Side-chain swaps in a minibinder against a DUF3806 protein

The surface that concerns us was mostly helical, bordered by a short strand and loops, with charged and nonpolar side chains lying close together. It belonged to a DUF3806 domain-containing protein from Clostridia, and a 94-residue minibinder covered it.

The target sequence, possibly a single domain, was: MGLFRKKQKDNPTALEMKSLAEKAVEHGKRFNYDFDYKRESIEELEEVLDKYEPATKKIYATDEEIWELSLIFGAYLGEVLLRTGLKHAGFVWVDENGIPILKKNEQTKVSPISKVFKRLKNGKEDNIKPFFDIGICIAQQESKFKIK

The starting binder was: MSKKLRRLLTMLSIGKDVADSSNKLSGDIAKESKKVLKQNKKYMKIIKKVVKSGDKEKEDKVVDKLSKKAEKQLEKFLKKVGIDAKDFMDYVDR

Folding the sequences together gives this model.
């Protein structure tokens, strides 16, 4: 036990995001999806977001209600991004002006919570799967970007 | 919303997502990202006006014209960033 106590990462934003991501797993179970934090589950997440989209169901939802869902599902999207490549690339959860984002440095940031908010507000033109793929490509590209 | 309009908006959304993430990676990519963001704002302004007008014939003509421009812009930008545009056009065409 002493050997494993040398280093404790203290990131309350990351702990909150992990907790919210587990709530997304609970929502996935309601629709018989197994949100297992693997990249393939992002297609299932998009399907769940389609079921919650207010305009598709012809219901009204306030921006606050949509934001609460965005925190939950955006946290899950961000956790899958981290586990698929962004953590290795140096991204971490930070609170930026009250909004959790994935940040590598001041020049390189992704906002999965804001993306889910746009998906729920605007509909399928803001599909999260291309956003996810873009995030992975960006994380990989930092070591591969060279114009010849 | 028409299928053509949704397709145009999807192309602009993908371009914006790439530009928002990639304009901070290198100087050349950052410049191209700013151009894409500027042009997307211009197109969104035009789109919002024509949709608000309710004139479906004018909307169809505007969407056709802007879609050709947006598609060329997105393919060029994705190539410059090093992303295979073909995979993303499948989302655009759904």
């Amino acid at each position: 036990m002493g050997l494993f106590r040398k280093k404790q990462k203290d990131n309350p934003t990351a702990l909150e995001m992990k907790s919210l991501a587990e709530k997304a797993v609970e929502h996935g179970k309601r629709f018989n999806y197994d949100f297992d934090y693997k990249r393939e589950s992002i297609e299932e997440l998009e399907e769940v977001l389609d079921k919650y989209e207010p305009a598709t169901k012809k219901i009204y939802a306030t921006d606050e209600e949509i934001w609460e869902l965005s925190l939950i599902f955006g946290a899950y999207l961000g956790e899958v991004l981290l586990r698929t490549g962004l953590k290795h690339a140096g991204f971490v959860w930070v609170d930026e002006n009250g909004i959790p984002i994935l940040k590598k440095n001041e020049q390189t940031k992704v906002s999965p919570i804001s993306k889910v908010f746009k998906r729920l507000k605007n509909g399928k033109e803001d599909n999260i799967k291309p956003f996810f793929d873009i995030g992975i490509c960006i994380a990989q590209q930092e070591s591969k970007f060279k114009i010849k | 919303m028409s299928k053509k309009l949704r397709r145009l908006l999807t192309m602009l959304s993908i371009g914006k997502d790439v530009a928002d993430s990639s304009n901070k990676l290198s100087g050349d990519i950052a410049k191209e990202s700013k151009k894409v963001l500027k042009q997307n704002k211009k197109y969104m302004k035009i789109i919002k006006k024509v949709v608000k007008s309710g004139d479906k014939e004018k909307e169809d003509k505007v969407v056709d014209k802007l879609s050709k421009k947006a598609e060329k812009q997105l393919e060029k930008f994705l190539k410059k960033v090093g992303i295979d545009a073909k995979d993303f056009m499948d989302y655009v065409d759904r």

Every structure and binding effect here was computed, not measured, and may be mistaken. In each trial, a script made swaps in the best binder so far, the incumbent. Swapped residues are always the binder's, and the partners they touched are the target's.

The first trial put glutamine in place of Lys16, glutamate in place of Gly27, isoleucine in place of Phe88 and glutamate in place of Arg94. Lys16 had sat near the target's Lys118, Gly27 had no lasting partner, Phe88 had rested on Pro130, Asp133 and Ile134, and Arg94 had grazed Asn127. I'd call this set a predicted winner by a wide margin, and it became the incumbent. Glu94 formed a salt bridge with Lys129, Gln16 removed a like-charge pairing, Ile88 touched the old partners lightly, and Glu27 stayed unengaged. The binder's Leu25 also settled against Phe145. Better charge matching probably helped, though no single swap could take the credit.

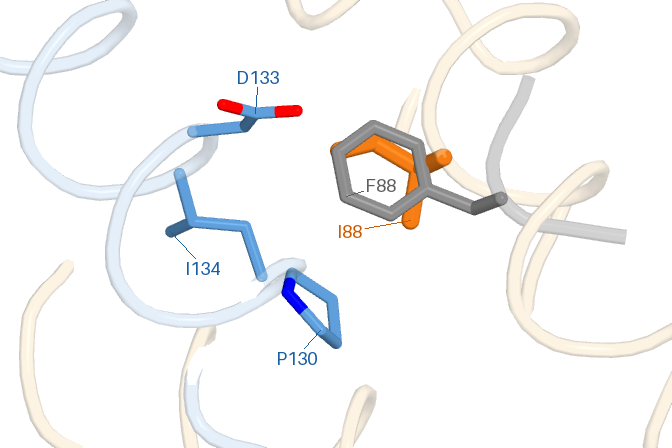
Isoleucine in place of Phe88 near target Pro130, Asp133 and Ile134, with the old side chain gray, the new one orange and target residues blue. The close-ups each come from a single predicted structure, whose polar contacts are dashed; a bond that most other predictions lack is treated as absent in the text.

The second trial put isoleucine in place of Thr10, which had brushed Lys124 and Glu125, and methionine in place of Val81, which had brushed Gln141. Against the incumbent, predicted affinity was far lower. No reliable bound arrangement emerged, so contacts could not explain the loss.

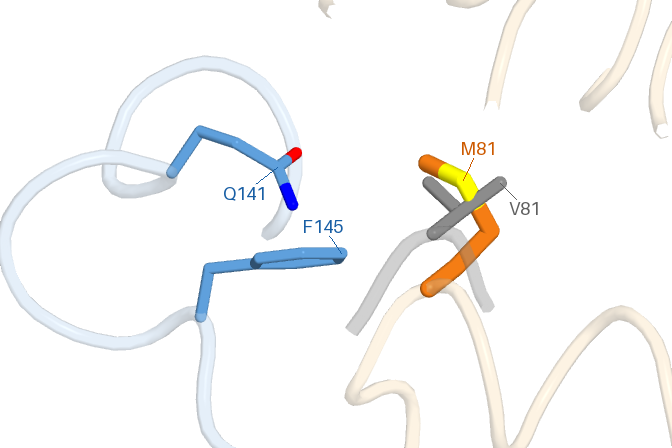
Methionine in place of Val81, near target Gln141 and Phe145.

Next came glutamate in place of Arg6, a neighbour of the target's Lys124, and leucine in place of Ile14, which had leaned on Pro130. These first-helix swaps were expected to lower affinity sharply. The binder could not be placed with confidence. Leucine's different branching may have fitted the proline poorly, outweighing any charge relief, but the swaps were not separated.

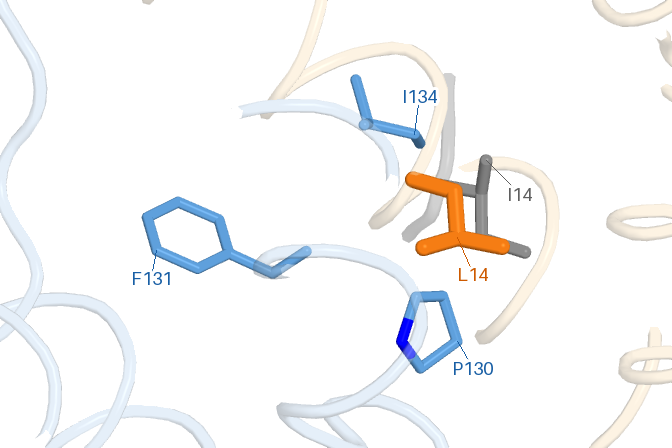
Leucine in place of Ile14, near target Pro130, Phe131 and Ile134.

In the loop after that helix, the fourth trial put lysine in place of Asn23, which had grazed Gln107, and tyrosine in place of Leu25, which had lain against Phe145. As a result, predicted affinity fell steeply. Lys23 still grazed Gln107, while Tyr25 pressed against Thr108, Ile138 and Phe145. The contact was broader, which left the decline unexplained.

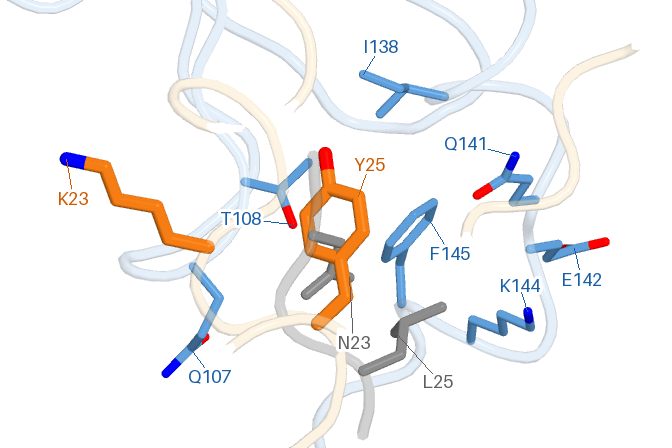
Tyrosine in place of Leu25 and lysine in place of Asn23, with target Gln107, Thr108, Ile138 and Phe145.

The fifth variant carried glutamate in place of Asp20 and glutamine in place of Asn23. Asp20 had lightly touched Lys109 and Lys118, and Asn23 had skimmed Gln107. It was modelled as much the weaker binder, with no dependable pose. Both swaps kept the chemistry and added a methylene, so length may have mattered at one site or both.

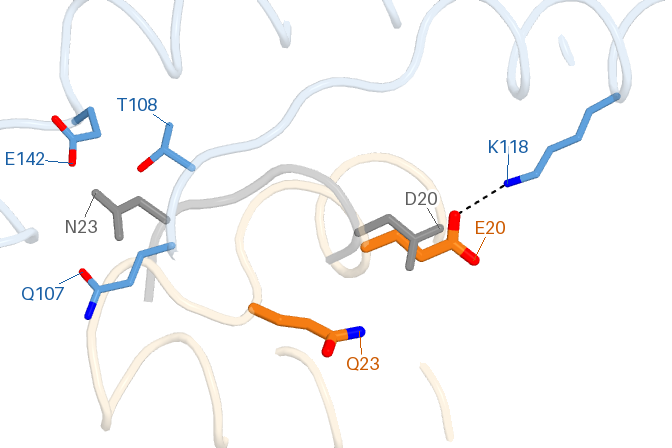
Glutamate in place of Asp20 and glutamine in place of Asn23, with target Gln107, Thr108, Lys118 and Glu142.

The sixth trial put lysine in place of Tyr91 and tryptophan in place of Glu94. Tyr91, in the fourth helix, had covered Lys129, Pro130 and Asp133 and hydrogen-bonded to that aspartate, while Glu94 had paired with Lys129. I'd call this pair a heavy loser in the prediction. The complex was uncertain, plausibly because an aromatic surface and an acid were removed while a positive charge arrived near the target's lysine.

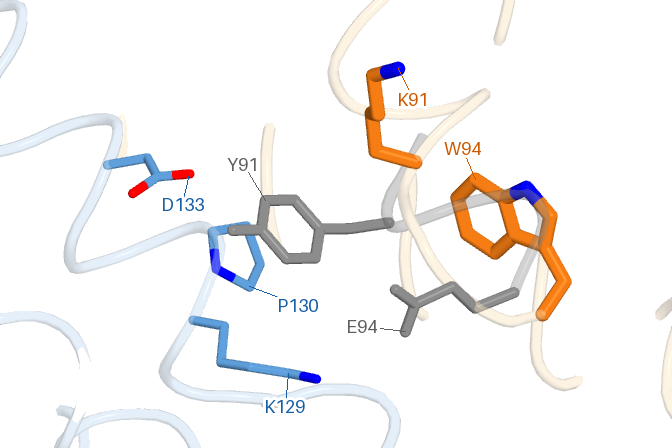
Lysine in place of Tyr91 and tryptophan in place of Glu94, overlaid on the earlier pose beside target Lys129, Pro130 and Asp133.

The seventh trial put isoleucine in place of Ser21 and histidine in place of Leu25. The serine had only skimmed Thr108, Lys109, Val110 and Ile138, and the leucine had rested on Phe145. Predicted affinity was higher than the incumbent's, and this variant took over. Ile21 nestled against Val110, Phe131 and Ile138, whereas His25 just reached Thr108 and Glu142. A branched hydrocarbon likely suited that nonpolar patch better than a small hydroxyl, although the histidine may have contributed.

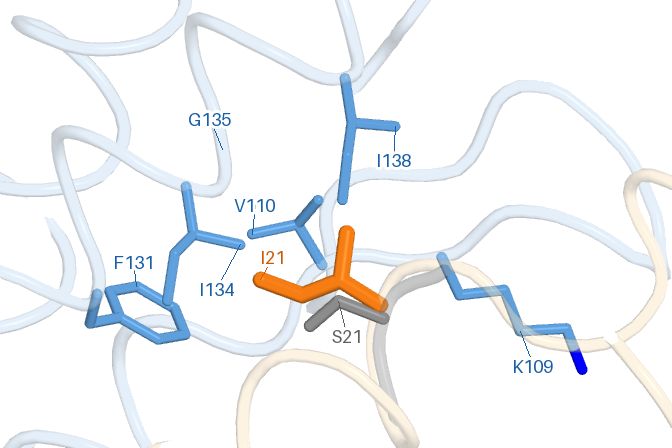
Isoleucine in place of Ser21, among target Val110, Phe131, Ile134, Gly135 and Ile138.

Then came valine in place of Ile14, which had sat on Pro130, and lysine in place of Ser22, which had grazed Ile138. Together they were expected to reduce affinity greatly. Val14 kept the proline contact, and Lys22 met Gln107 and made a backbone hydrogen bond to Thr108. However, the binder's Ile21 lost its packing against Phe131, and its Asp17 came near the target's negatively charged Asp126. I suspect the binder had shifted into a poorer fit.

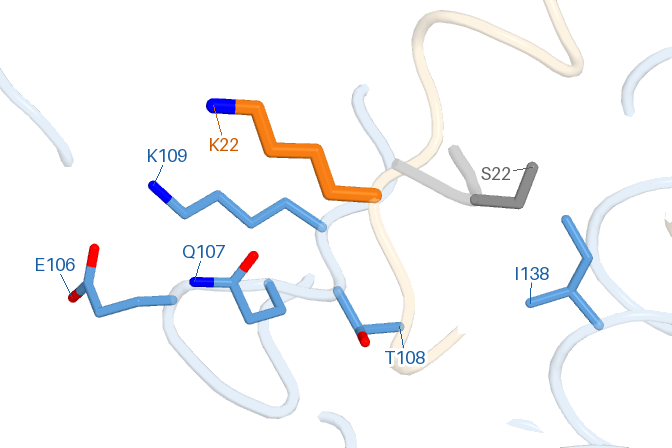
Lysine in place of Ser22, near target Gln107, Thr108 and Ile138.

The ninth trial put asparagine in place of Asp17 and alanine in place of Gly82. Asp17 had lain against Phe131 and formed a salt bridge with Lys115, and Gly82, in a loop, had made a backbone hydrogen bond to Gln141. With these swaps, computed affinity dropped a long way, and no trustworthy pose remained. Either neutralizing the acid or restricting the loop could have been responsible.

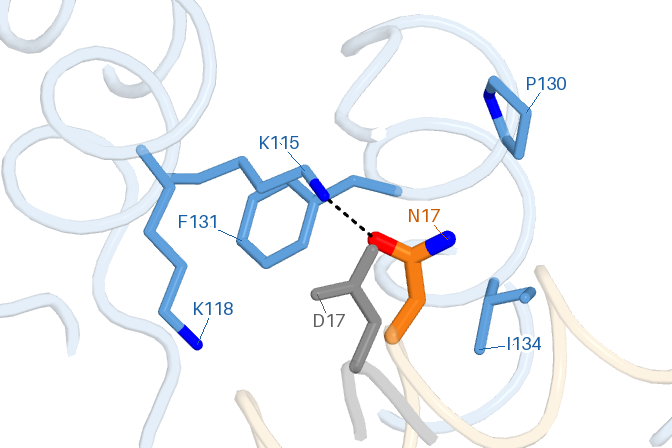
Asparagine in place of Asp17, near target Lys115, Lys118 and Phe131.

The tenth variant had alanine in place of Asp17, the partner of Lys115 and Phe131, and leucine in place of Ile88, which by then rested on Ile134. It was predicted to be by far the weaker binder. Its placement was unresolved, but a second loss involving Asp17 suggested that the salt bridge mattered.

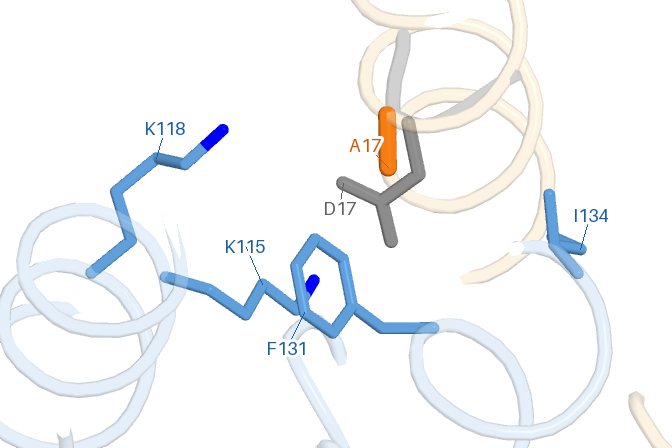
Alanine in place of Asp17, overlaid on the earlier pose beside target Lys115, Lys118, Phe131 and Ile134.

The eleventh trial put serine in place of Asn23, asparagine in place of His25, threonine in place of Ser33 and methionine in place of Val81. Asn23 had brushed Gln107 and Thr108, His25 had brushed Thr108 and Glu142, Ser33 had no regular partner, and Val81 had a backbone hydrogen bond to Gln141. I'd call the set neutral for predicted binding, and the incumbent stayed. Ser23 hydrogen-bonded to Glu142, Asn25 skimmed Gln107 and Glu142, and Thr33 remained unengaged. Met81 kept the backbone bond, and its tolerance here cast suspicion on the Thr10 swap in the second trial.

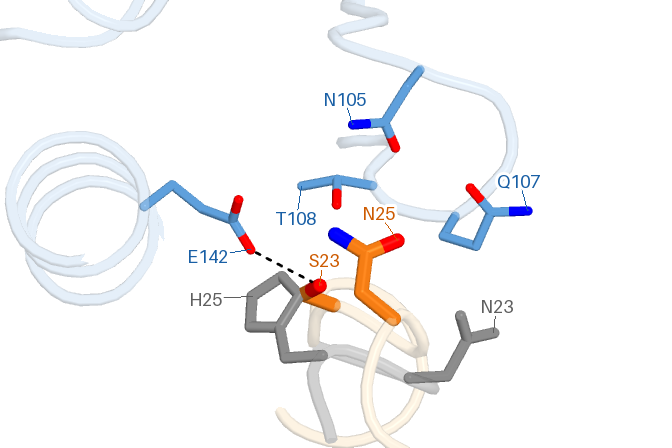
Serine in place of Asn23 and asparagine in place of His25, near target Gln107, Thr108 and Glu142, with the old binder overlaid on the new pose.

The twelfth trial put arginine in place of both Ser13 and Glu94. Ser13 had hydrogen-bonded to Lys115, Asp126 and the backbone of Glu125, and Glu94 had paired with Lys129. Relative to the incumbent, modelled affinity was much lower. Arg13 formed a salt bridge with Asp126, and Arg94 with the target's Glu43, while the binder's Tyr91 lost its packing on Asp133 and gained a hydrogen bond to Lys129. The new bridges perhaps could not repay the loss of the serine's compact network.

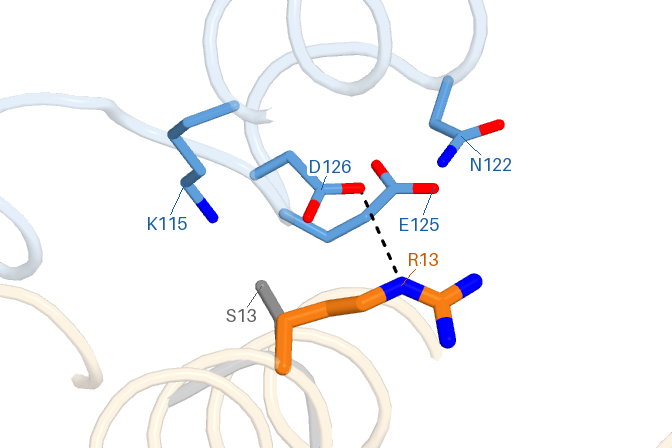
Arginine in place of Ser13, near target Lys115, Glu125 and Asp126.

Next came asparagine in place of His25, lightly touching Thr108 and Glu142, and lysine in place of Glu94, the partner of Lys129. These swaps were expected to leave affinity about intact, and were not kept. Asn25 grazed Gln107, Lys94 found no stable partner, and the binder's Tyr91 let go of Asp133. The terminal salt bridge thus seemed dispensable, unless the asparagine compensated.

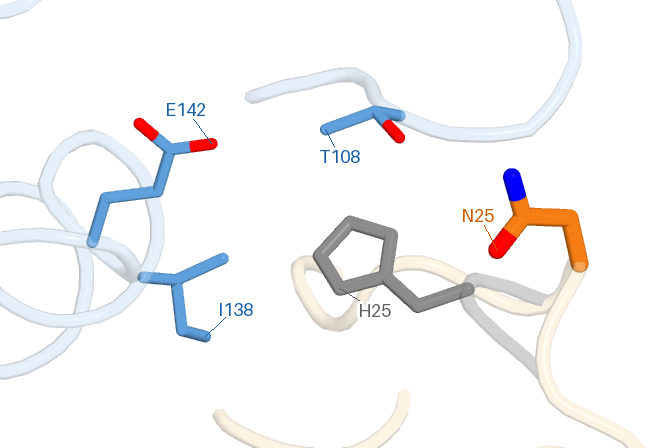
Asparagine in place of His25, near target Thr108, Ile138 and Glu142.

The fourteenth trial put asparagine in place of Asp17, which had engaged Lys115 and Phe131, and valine in place of Asn23, which had skimmed Gln107 and Thr108. As a result, predicted affinity decreased sharply, and the binder found no convincing position. Every variant lacking Asp17 had fared badly, which pointed to its charge, though each carried a second swap.

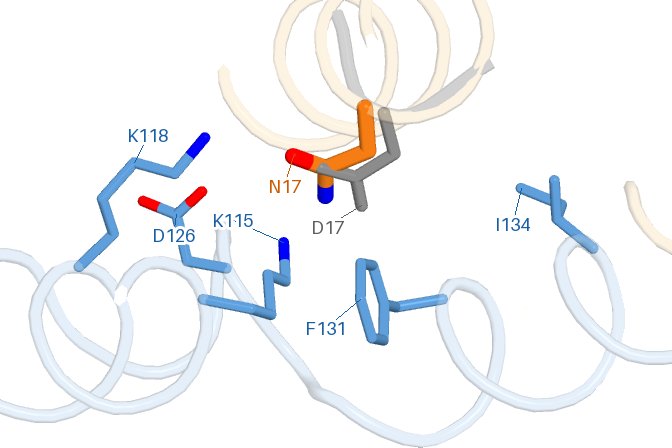
Asparagine in place of Asp17, overlaid on the earlier pose beside target Lys115, Asp126 and Phe131.

The fifteenth variant carried leucine in place of Lys24, which had grazed Gln107, and valine in place of Ile88, which had leaned on Ile134. It was computed to be the weaker binder. Leu24 still grazed Gln107, but Val88 lost steady contact, and the binder's Asp17 approached the target's Asp126. Valine may have been too short to reach Ile134.

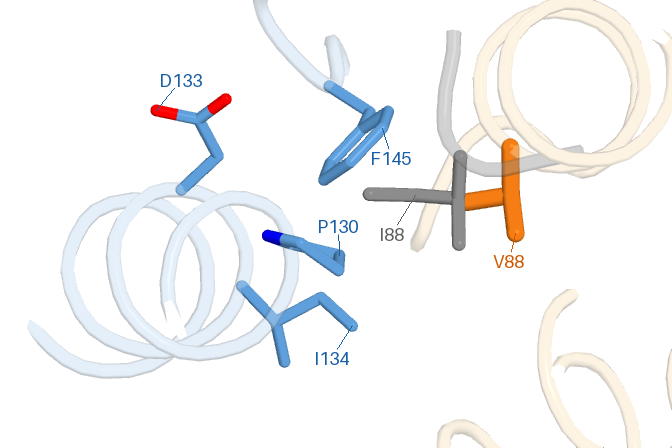
Valine in place of Ile88, near target Pro130, Asp133 and Ile134.

The sixteenth trial put asparagine in place of His25, which had brushed Thr108 and Glu142, and lysine in place of Asp90, a fourth-helix residue with no lasting partner. I'd call this pair a predicted winner, and it became the incumbent. Asn25 lightly touched Gln107, and Lys90 just reached Asp133. Trading a negative charge for a positive one near that aspartate may have helped, but such faint contacts did not settle the cause.

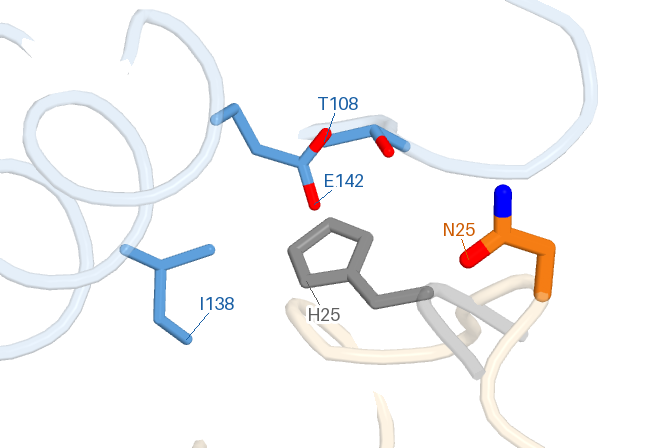
Asparagine in place of His25, with target Thr108, Ile138 and Glu142.

That variant was the best overall, predicted to bind far better than the start. It carried forward Gln16, Ile21, Asn25, Glu27, Ile88, Lys90 and Glu94.

Its sequence was: MSKKLRRLLTMLSIGQDVADISNKNSEDIAKESKKVLKQNKKYMKIIKKVVKSGDKEKEDKVVDKLSKKAEKQLEKFLKKVGIDAKDIMKYVDE

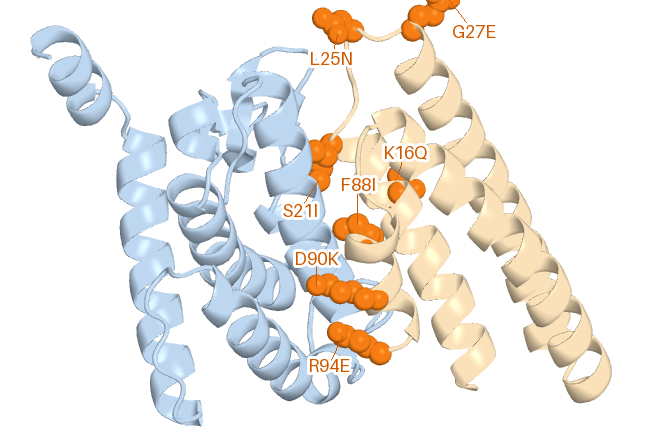
The whole final complex, with the target pale blue, the binder pale orange and side chains that differ from the start as orange spheres.

So what did this target want? The predictions favored nonpolar binder side chains over its nonpolar patch: Ile14 on Pro130, Val18 and Ile88 on Ile134, Ile83 on Ile134 and Cys137, and Ile21 against Val110, Phe131, Gly135 and Ile138. Around these, they favored a small hydrogen-bonding serine at binder position 13, an aspartate at 17 facing Lys115, and a tyrosine at 91 across Lys129, Pro130 and Asp133. The best design also offered the target's Lys118 an acid at 20 and a neutral neighbour at 16, and held Gln141 through backbone hydrogen bonds at 81 and 82.

With the caution that swaps always came in groups, the predictions argued against removing the binder's charge at 17, enlarging 13, reshaping 14, shortening 88 or putting a large aromatic at 25. They favored keeping the central fit intact over adding contacts at its edges.